User: I have two sequences. The target is an anti-sigma factor antagonist from Actinospica, possibly one domain of it, and the binder is a 64-residue minibinder.
Target: MTPLEVQVDRDRPQAAVVTVRGEIDLTSAPRLREALIPAVEQGTTVLELSGVDFCDSSGLRVLVEAGHTARDGATSLRLAAVSPAVMQVLELVSAVEFFAMFPDVETALKD
Starting binder: MSIEEKARLKLEYLKLMVEDPAFRGLKDAMEKNKKEIEELIKKIAEKNPELAEELKKKFEEILN

Modelled complex:
């Protein structure tokens, strides 16, 4: 069992950076949700996903909820360095274009 | 991933999108997914018509 690692960096005034490593599945998705939703409620959030090795419908649900939360609260969710595992899920639901995606955190922070 | 595996997964995700209120804001993605599923089933029918019929039945069940 590989635990999901989630780090939240609020040192920058323009955005929180949420960094995720590991597998997002039914068991671990709550840990991601607990970090991501409050960040998005508070302001612009960059979600760094390069270390995500697996993502299923549980992970997708969290991403979509975070997107709704940002829209409802007039904040922004930005996906940085989306891994192949996450990209595959987004492609399976045909939702790639509905998320703001950037090649890395630095680029995502400039917007 | 094979086209058969992809079609099955897209159907599972379509079911999620239809049934879960969290996905209602993704109407364009849902319609695009439906079209892609139809195209995959059509390709599958060329070599495996029995599987294509199974998938088509599941697709119709999700939409009803």
């Amino acid at each position: 069992m590989t635990p999901l690692e989630v780090q939240v960096d609020r040192d920058r005034p323009q955005a929180a950076v949420v960094t995720v490593r590991g597998e997002i599945d039914l068991t671990s998705a709550p840990r991601l949700r607990e970090a991501l939703i409050p960040a998005v409620e508070q302001g612009t959030t960059v979600l760094e996903l390069s270390g995500v090795d697996f993502c299923d419908s549980s992970g997708l649900r969290v991403l979509v909820e975070a997107g709704h939360t940002a829209r409802d609260g007039a904040t922004s969710l930005r996906l940085a360095a989306v891994s192949p595992a996450v990209m595959q899920v987004l492609e399976l639901v045909s939702a790639v274009e509905f998320f703001a995606m950037f090649p890395d955190v630095e680029t995502a922070l400039k917007d | 991933m094979s086209i058969e595996e992809k079609a099955r997964l897209k159907l599972e995700y379509l079911k999620l999108m239809v049934e879960d209120p969290a996905f209602r804001g993704l109407k364009d993605a849902m319609e695009k997914n439906k079209k892609e599923i139809e195209e995959l089933i059509k390709k599958i029918a060329e070599k495996n018509p029995e599987l294509a019929e199974e998938l088509k039945k599941k697709f119709e069940e999700i939409l009803n």
What is this target, and where does the binder sit?

Expert: Proteins of this family bind anti-sigma factors, which releases sigma factors to switch on transcription. The site here is built from two stretches of the target. One runs from D56 to H68, mostly helix, with L60 and V64 as greasy positions and R61 and E65 as charged ones. The other runs from Q88 to F98 and offers V89, L92, V93, A95 and F98, plus polar S94 and acidic E97. The binder lays helix 1, a loop and helix 2 across them. Nothing here has been tested in the lab: the structures and all effects on binding are a model's predictions.

User: Let me start in helix 1 with Y13L. In the baseline, Y13 packs against the target's S57, L60, V89, L92 and V93, and its side chain hydrogen-bonds to the backbone of S57. How would Y13L change the binder's engagement with the target?

Expert: It is predicted to weaken engagement, so the baseline stays. L13 keeps only L92 and V93, although L26 picks up H68. Leucine has neither an aromatic ring nor a hydroxyl, which probably explains the lost contacts.

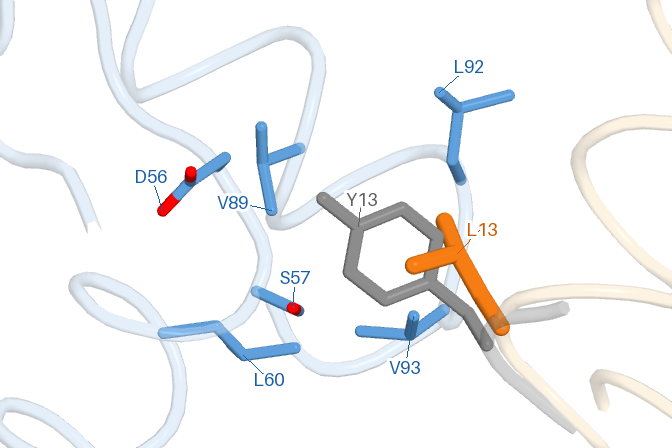
Close-up of Y13L, with the old side chain in gray, the new one in orange and target residues including S57, L60, L92 and V93 in blue. Each close-up shows one of several predicted models, with close polar atoms joined by dashes; some don't hold up in repeat predictions, and the text doesn't count them.

User: Same position, but a branched side chain: Y13I. The tyrosine contacts at stake are the same. Stronger or weaker?

Expert: Weaker, by prediction, and the baseline is kept. I13 touches L60 and V93 only. L16 gains S57, but in helix 2 A29 loses A95 and E36 loses its hydrogen bond to S94. Isoleucine is also smaller than tyrosine and cannot hydrogen-bond through its side chain, so the same inference holds.

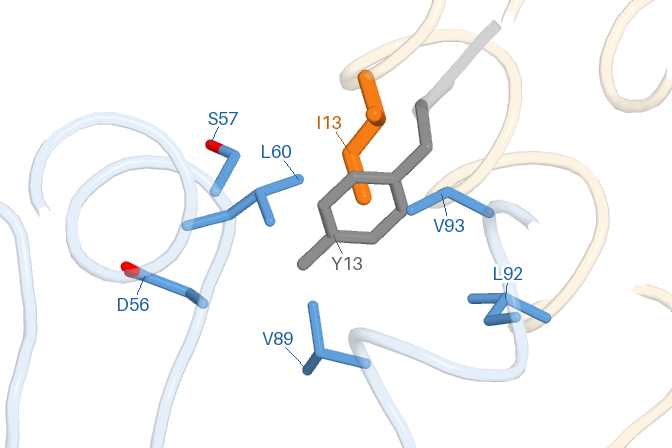
Close-up of Y13I beside target residues S57, L60, V89, L92 and V93.

User: Now the loop between the helices. L26 packs against V64 and F98 of the target. Where does the L26D mutant stand relative to the baseline in binding the target?

Expert: Far behind it, the model predicts, so L26 remains. The model finds no placement it trusts for this mutant, which leaves no new contacts to describe. A likely reason is that aspartate puts a negative charge where the target offers greasy V64 and F98.

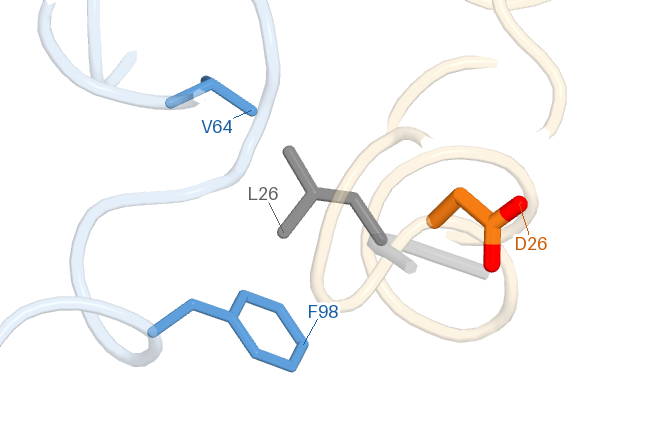
Close-up of L26D, the mutant laid onto the earlier design's pose, with target residues V64 and F98.

User: Next, a double mutant, M1Q/Y13N. M1 sits at the start of the chain against the target's Q88, and Y13 has the contacts we've discussed. Does M1Q/Y13N make the association less stable?

Expert: Yes, much less stable in the prediction, and the baseline is unchanged. Again there is no reliable pose. Asparagine is small and polar, a poor substitute for an aromatic ring among L60, V89, L92 and V93, but the two mutations came together, so their shares can't be separated.

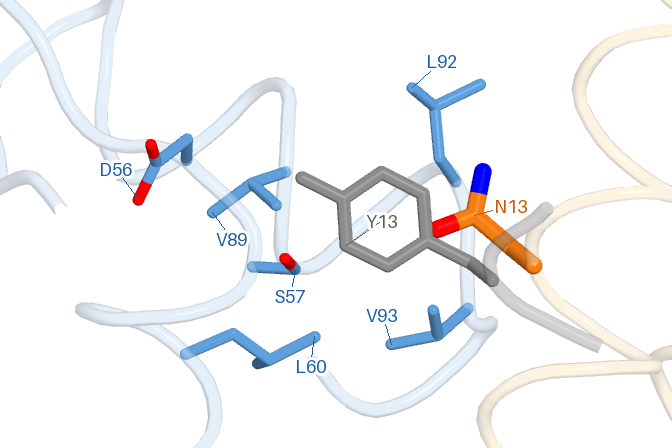
Close-up of Y13N with target residues S57, L60, V89, L92 and V93.

User: Consider L9F/A22D. L9, in helix 1, packs against L92. A22, in the loop, makes a backbone hydrogen bond to H68. Is binding gained or reduced?

Expert: Reduced, according to the model, so neither mutation is kept. F9 still packs against L92, and D22 forms a salt bridge with the target's R61, but the backbone hydrogen bond to H68 is gone. The new charge pair evidently doesn't make up for whatever the double mutant loses. Which mutation matters more is unclear.

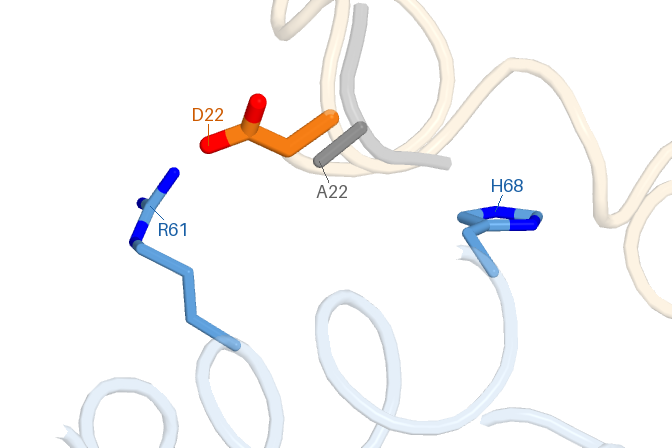
Close-up of A22D with target residues R61 and H68.

User: Y13F/L26V, then. Y13F removes just the hydroxyl that hydrogen-bonds to S57's backbone, and L26V shortens the side chain on V64 and F98. How would this pair change engagement?

Expert: It is predicted to weaken it greatly, and the baseline stands. The model has no confident pose to offer here either. The lost hydroxyl and the smaller side chain at 26 could both contribute, and nothing here tells them apart.

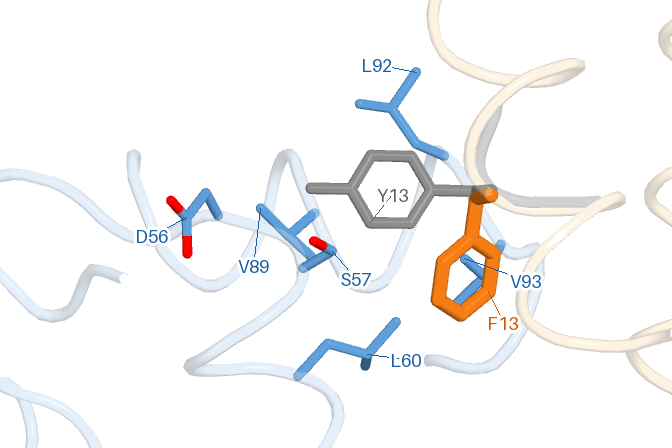
Close-up of Y13F, the mutant laid onto the earlier design's pose, with target residues S57, L60, V89, L92 and V93.

User: What about V18L/L26M? V18, in helix 1, has no steady contact with the target, while L26 packs against V64 and F98. Stronger or weaker?

Expert: Stronger, in the model's ranking, so V18L/L26M becomes the new baseline. The contacts barely explain it: M26 packs against the same V64 and F98, and L18 still has no steady target contact. Methionine does keep the position greasy, but the gain belongs to the pair.

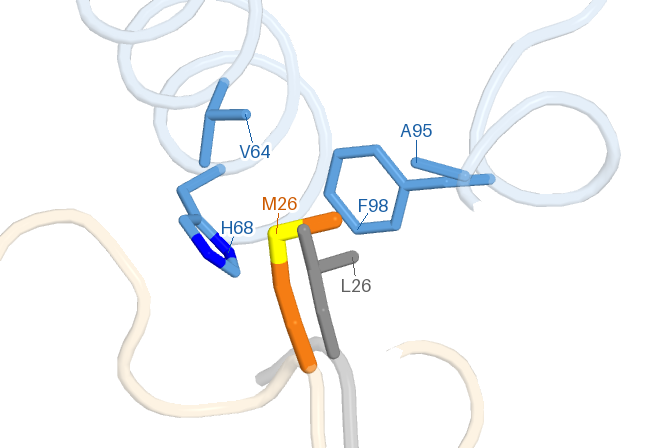
Close-up of L26M with target residues V64, H68, A95 and F98.

User: On that baseline, take L9I/A22V. L9 packs against L92, and A22 now packs against R61. Where does this mutant stand?

Expert: About level with the baseline in the prediction, so it isn't carried forward. I9 keeps L92. V22 touches R61 and E65 and makes a backbone hydrogen bond to H68. Those extra contacts don't show up as a better ranking, and the contacts don't say why.

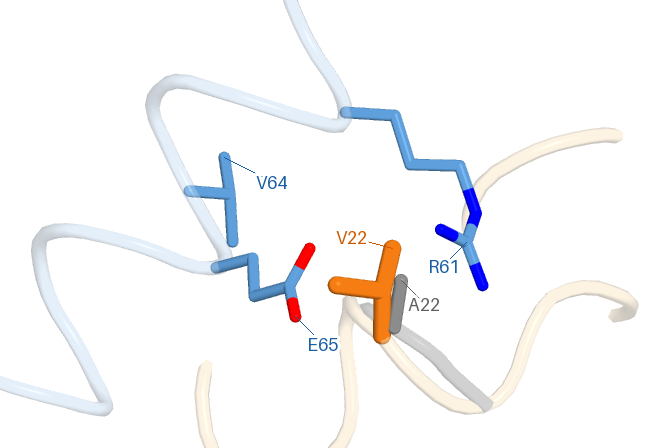
Close-up of A22V with target residues R61, V64 and E65.

User: A22V again, this time with N33T. A22 packs against R61, and N33, in helix 2, packs against V93. Does A22V/N33T make the association less stable?

Expert: No, it is predicted to become more stable, and this mutant is the new baseline. V22 packs against R61, V64 and E65, with a backbone hydrogen bond to H68. T33's side chain hydrogen-bonds to the backbone of V93. M26 also gains A95, while K10 loses a hydrogen bond to S94 and A29 loses its packing on A95. Valine's larger greasy surface and threonine's hydroxyl plausibly help, but the credit is shared.

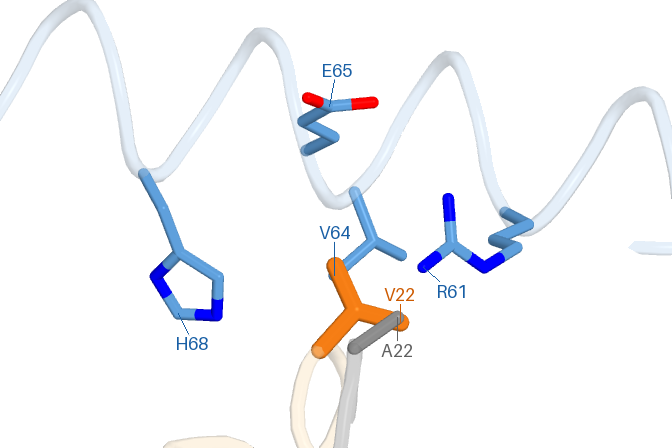
Close-up of A22V with target residues R61, V64, E65 and H68.

User: Helix 2 again: A29V. A29 has only marginal contact with V93, S94 and A95. Is binding gained or reduced?

Expert: Reduced, the model expects, so A29 stays. V29 does pack against A95, but M26 loses that same residue. The larger side chain may simply take over a contact that M26 was already making.

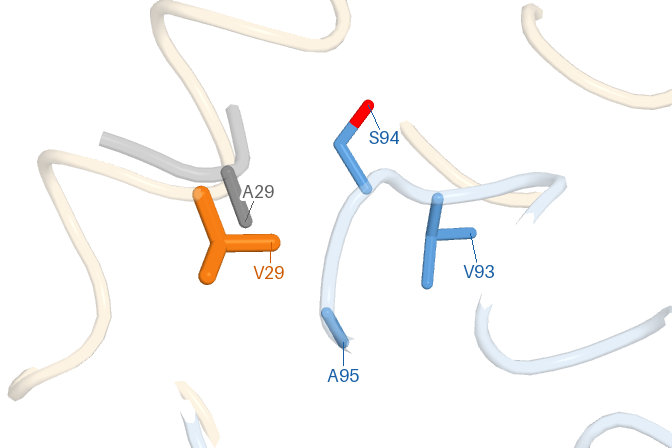
Close-up of A29V with target residues V93, S94 and A95.

User: Now F23W/E36I. F23, in the loop, packs against L60, R61 and V64. E36, in helix 2, hydrogen-bonds to S94. How would the pair change engagement?

Expert: The prediction is weaker engagement, and the baseline holds. W23 keeps L60 and V64 and reaches V93, but drops R61. I36 has only slight contact with S94, since isoleucine can't replace the hydrogen bond. T33 picks up a hydrogen bond to S94 and M26 gains H68, while Y13 loses V89 and M26 loses A95. The result can't be assigned to either mutation.

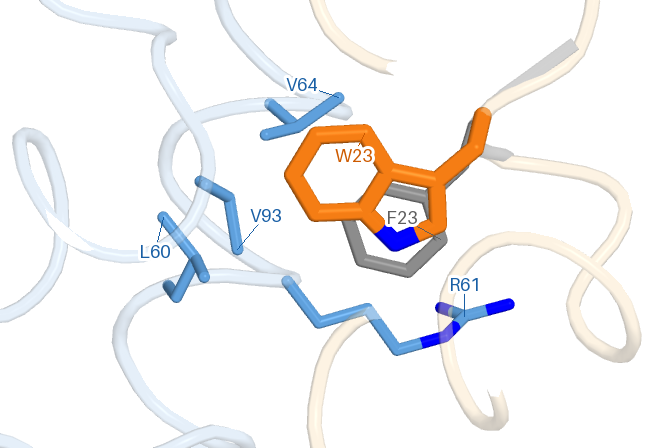
Close-up of F23W with target residues L60, R61, V64 and V93.

User: Back to Y13, with its ring on S57, L60, V89, L92 and V93 and its hydrogen bond to S57's backbone. For Y13M, stronger or weaker?

Expert: Weaker, as predicted, so tyrosine remains. M13 packs against S57 and V93 only. Methionine is long and greasy, but it lacks the ring and the hydroxyl, which fits what the model gives for leucine and isoleucine.

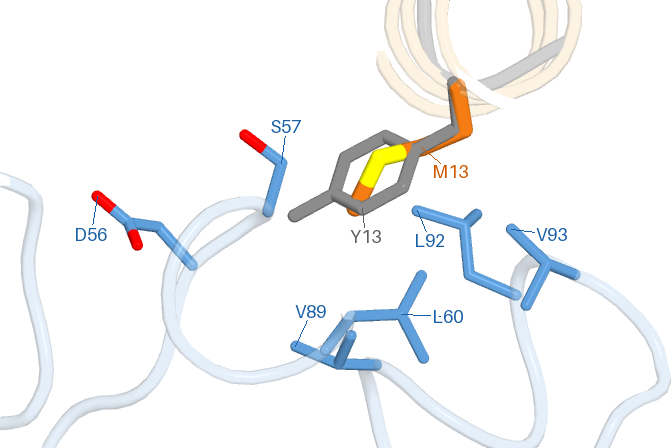
Close-up of Y13M with target residues S57, L60, V89, L92 and V93.

User: L9F/K32F puts in two aromatics. L9 packs against L92, while K32, in helix 2, packs against S94 and forms a salt bridge with E97. Where does this mutant stand?

Expert: Far behind the baseline by prediction, and it is dropped. The binder shifts on the target. F9 now spreads over D56, S57, L60, V89, L92 and V93, and Y13 loses its S57 and V89 contacts. F32 has no steady target contact, and being uncharged it can't pair with E97. F9 seems to crowd into tyrosine's place, though the two mutations can't be weighed separately.

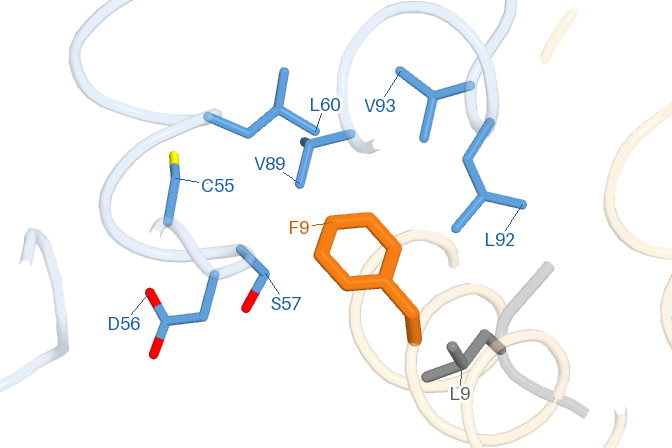
Close-up of L9F with target residues D56, S57, L60, V89, L92 and V93.

User: Perhaps a bigger ring at 13: Y13W/A29V. Y13 has its usual contacts, and A29 just brushes V93, S94 and A95. Does this make the association less stable?

Expert: Yes, by a large margin in the model, so the baseline is retained. No trustworthy pose comes out. Tryptophan is bulkier than tyrosine and may not fit the same space, but A29V is also predicted to be harmful alone, so Y13W can't take all the blame.

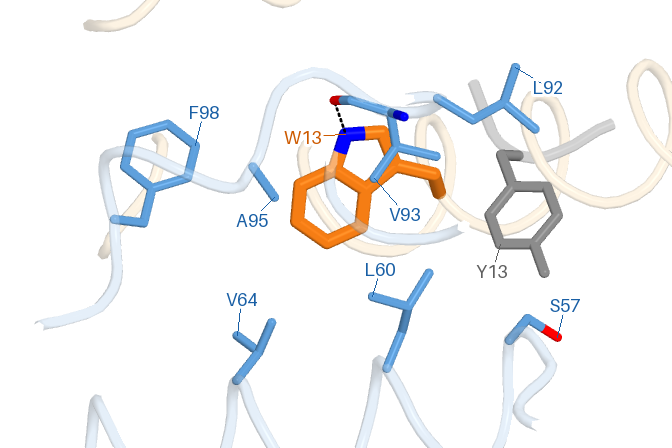
Close-up of Y13W with target residues S57, L60, V64, L92, V93 and F98.

User: E36Y on its own, then. E36 hydrogen-bonds to S94. Is binding gained or reduced?

Expert: Neither; the predicted binding is about unchanged, and E36 is kept. Y36 makes only light contact with S94, and the hydrogen bond is gone. That suggests this hydrogen bond contributes little.

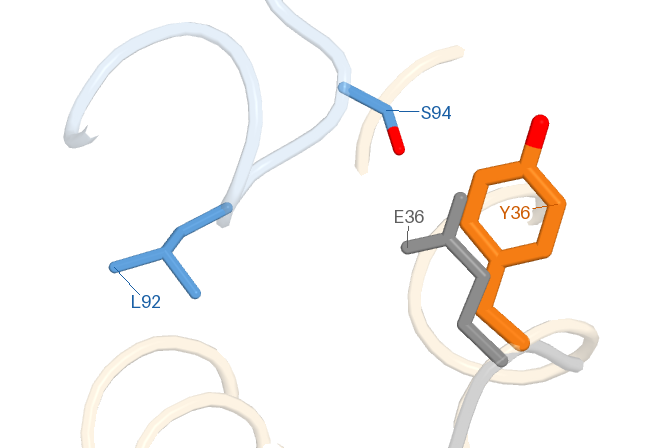
Close-up of E36Y with target residues L92 and S94.

User: Two loop mutations: F23V/M26L. F23 packs against L60, R61 and V64, and M26 against V64, A95 and F98. How would engagement change?

Expert: It is predicted to weaken, so both residues stay. V23 is left with R61 alone, and L26 keeps V64 and F98 but loses A95. Valine's smaller side chain probably accounts for the contacts lost at 23, but the drop in ranking belongs to the pair.

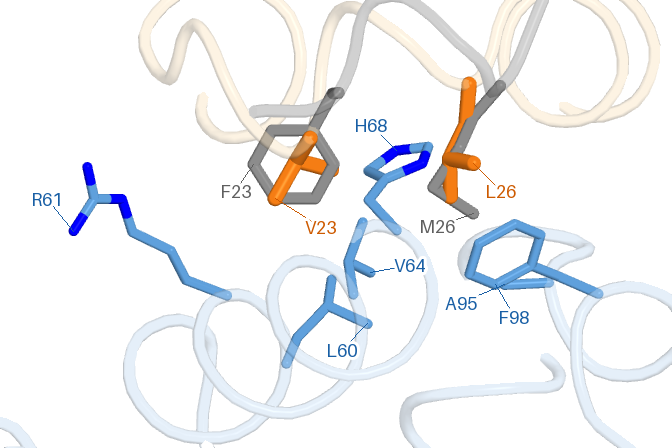
Close-up of F23V and M26L with target residues L60, R61, V64, A95 and F98.

User: V22E next. V22 packs against R61, V64 and E65, with a backbone hydrogen bond to H68. Stronger or weaker?

Expert: Weaker in the prediction, and valine stays. E22 keeps R61, E65 and the backbone hydrogen bond, but loses V64 and brings its negative charge close to the target's E65. Repulsion between like charges is a reasonable explanation.

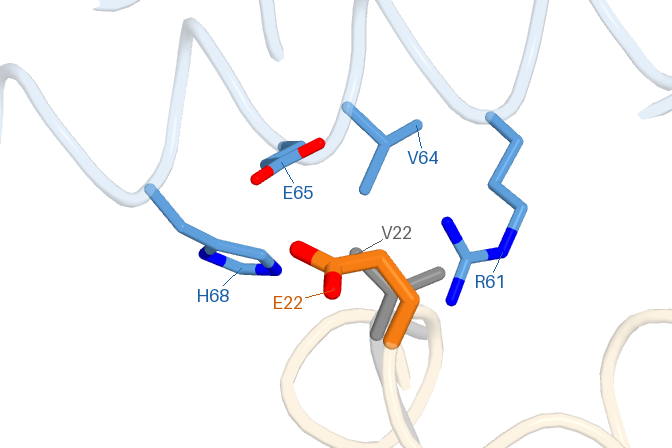
Close-up of V22E with target residues R61, V64, E65 and H68.

User: And L16I, in helix 1? L16 only grazes S57. Where does this mutant stand?

Expert: Ahead of the baseline, the model predicts, so L16I is carried forward. I16 grazes S57 just as L16 does, so the contacts don't explain the gain.

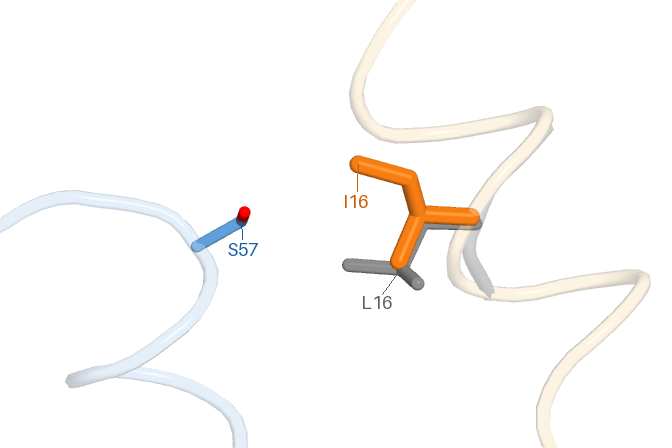
Close-up of L16I with target residue S57.

User: So which design is best overall?

Expert: That last mutant. It combines L16I, V18L, A22V, L26M and N33T, and its predicted binding is far better than the starting design's.
Final binder: MSIEEKARLKLEYLKIMLEDPVFRGMKDAMEKTKKEIEELIKKIAEKNPELAEELKKKFEEILN

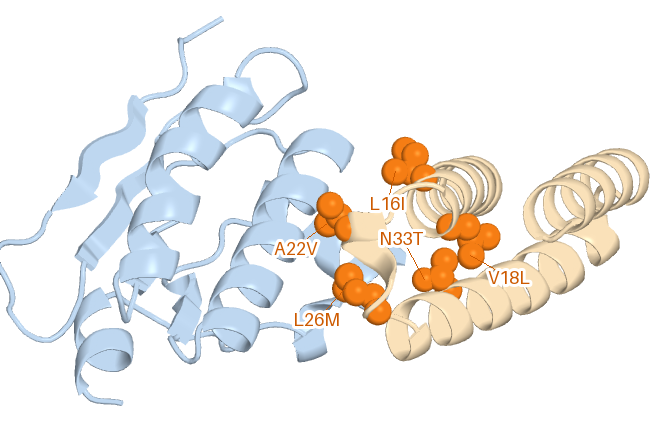
The whole final complex, target in pale blue and binder in pale orange, with the side chains that differ from the start as orange spheres.

User: What does this target want from a binder, then?

Expert: The predictions favor a tyrosine at 13, with its ring among L60, V89, L92 and V93 and its hydroxyl bonded to S57's backbone. Leucine, isoleucine and methionine each rank worse alone; asparagine, phenylalanine and tryptophan also do, but only alongside other mutations.

The loop needs greasy side chains. Position 26 faces V64, A95 and F98: methionine is in the best design, and aspartate alone is strongly disfavored. At 23, phenylalanine covers L60, R61 and V64, and both mutants that replace it rank worse, each with a second mutation. At 22, valine suits R61 and V64, while glutamate is disfavored beside E65. Valine's own benefit isn't isolated.

In helix 2, the model favors small alanine over valine at 29. Threonine at 33 can bond to V93's backbone, though it arrived with A22V. Keeping lysine at 32 to pair with E97 looks sensible, but its loss was only tried together with L9F. Position 36 seems tolerant, since tyrosine does about as well as glutamate.

In helix 1, leucine at 9 packs on L92, and isoleucine appears tolerated; phenylalanine occurs only in double mutants that rank worse. D20's salt bridge with R61 is worth keeping on charge grounds, though no mutation tests it. Above all, avoid placing negative charge against the greasy patch or near E65, and avoid giving up the tyrosine at 13.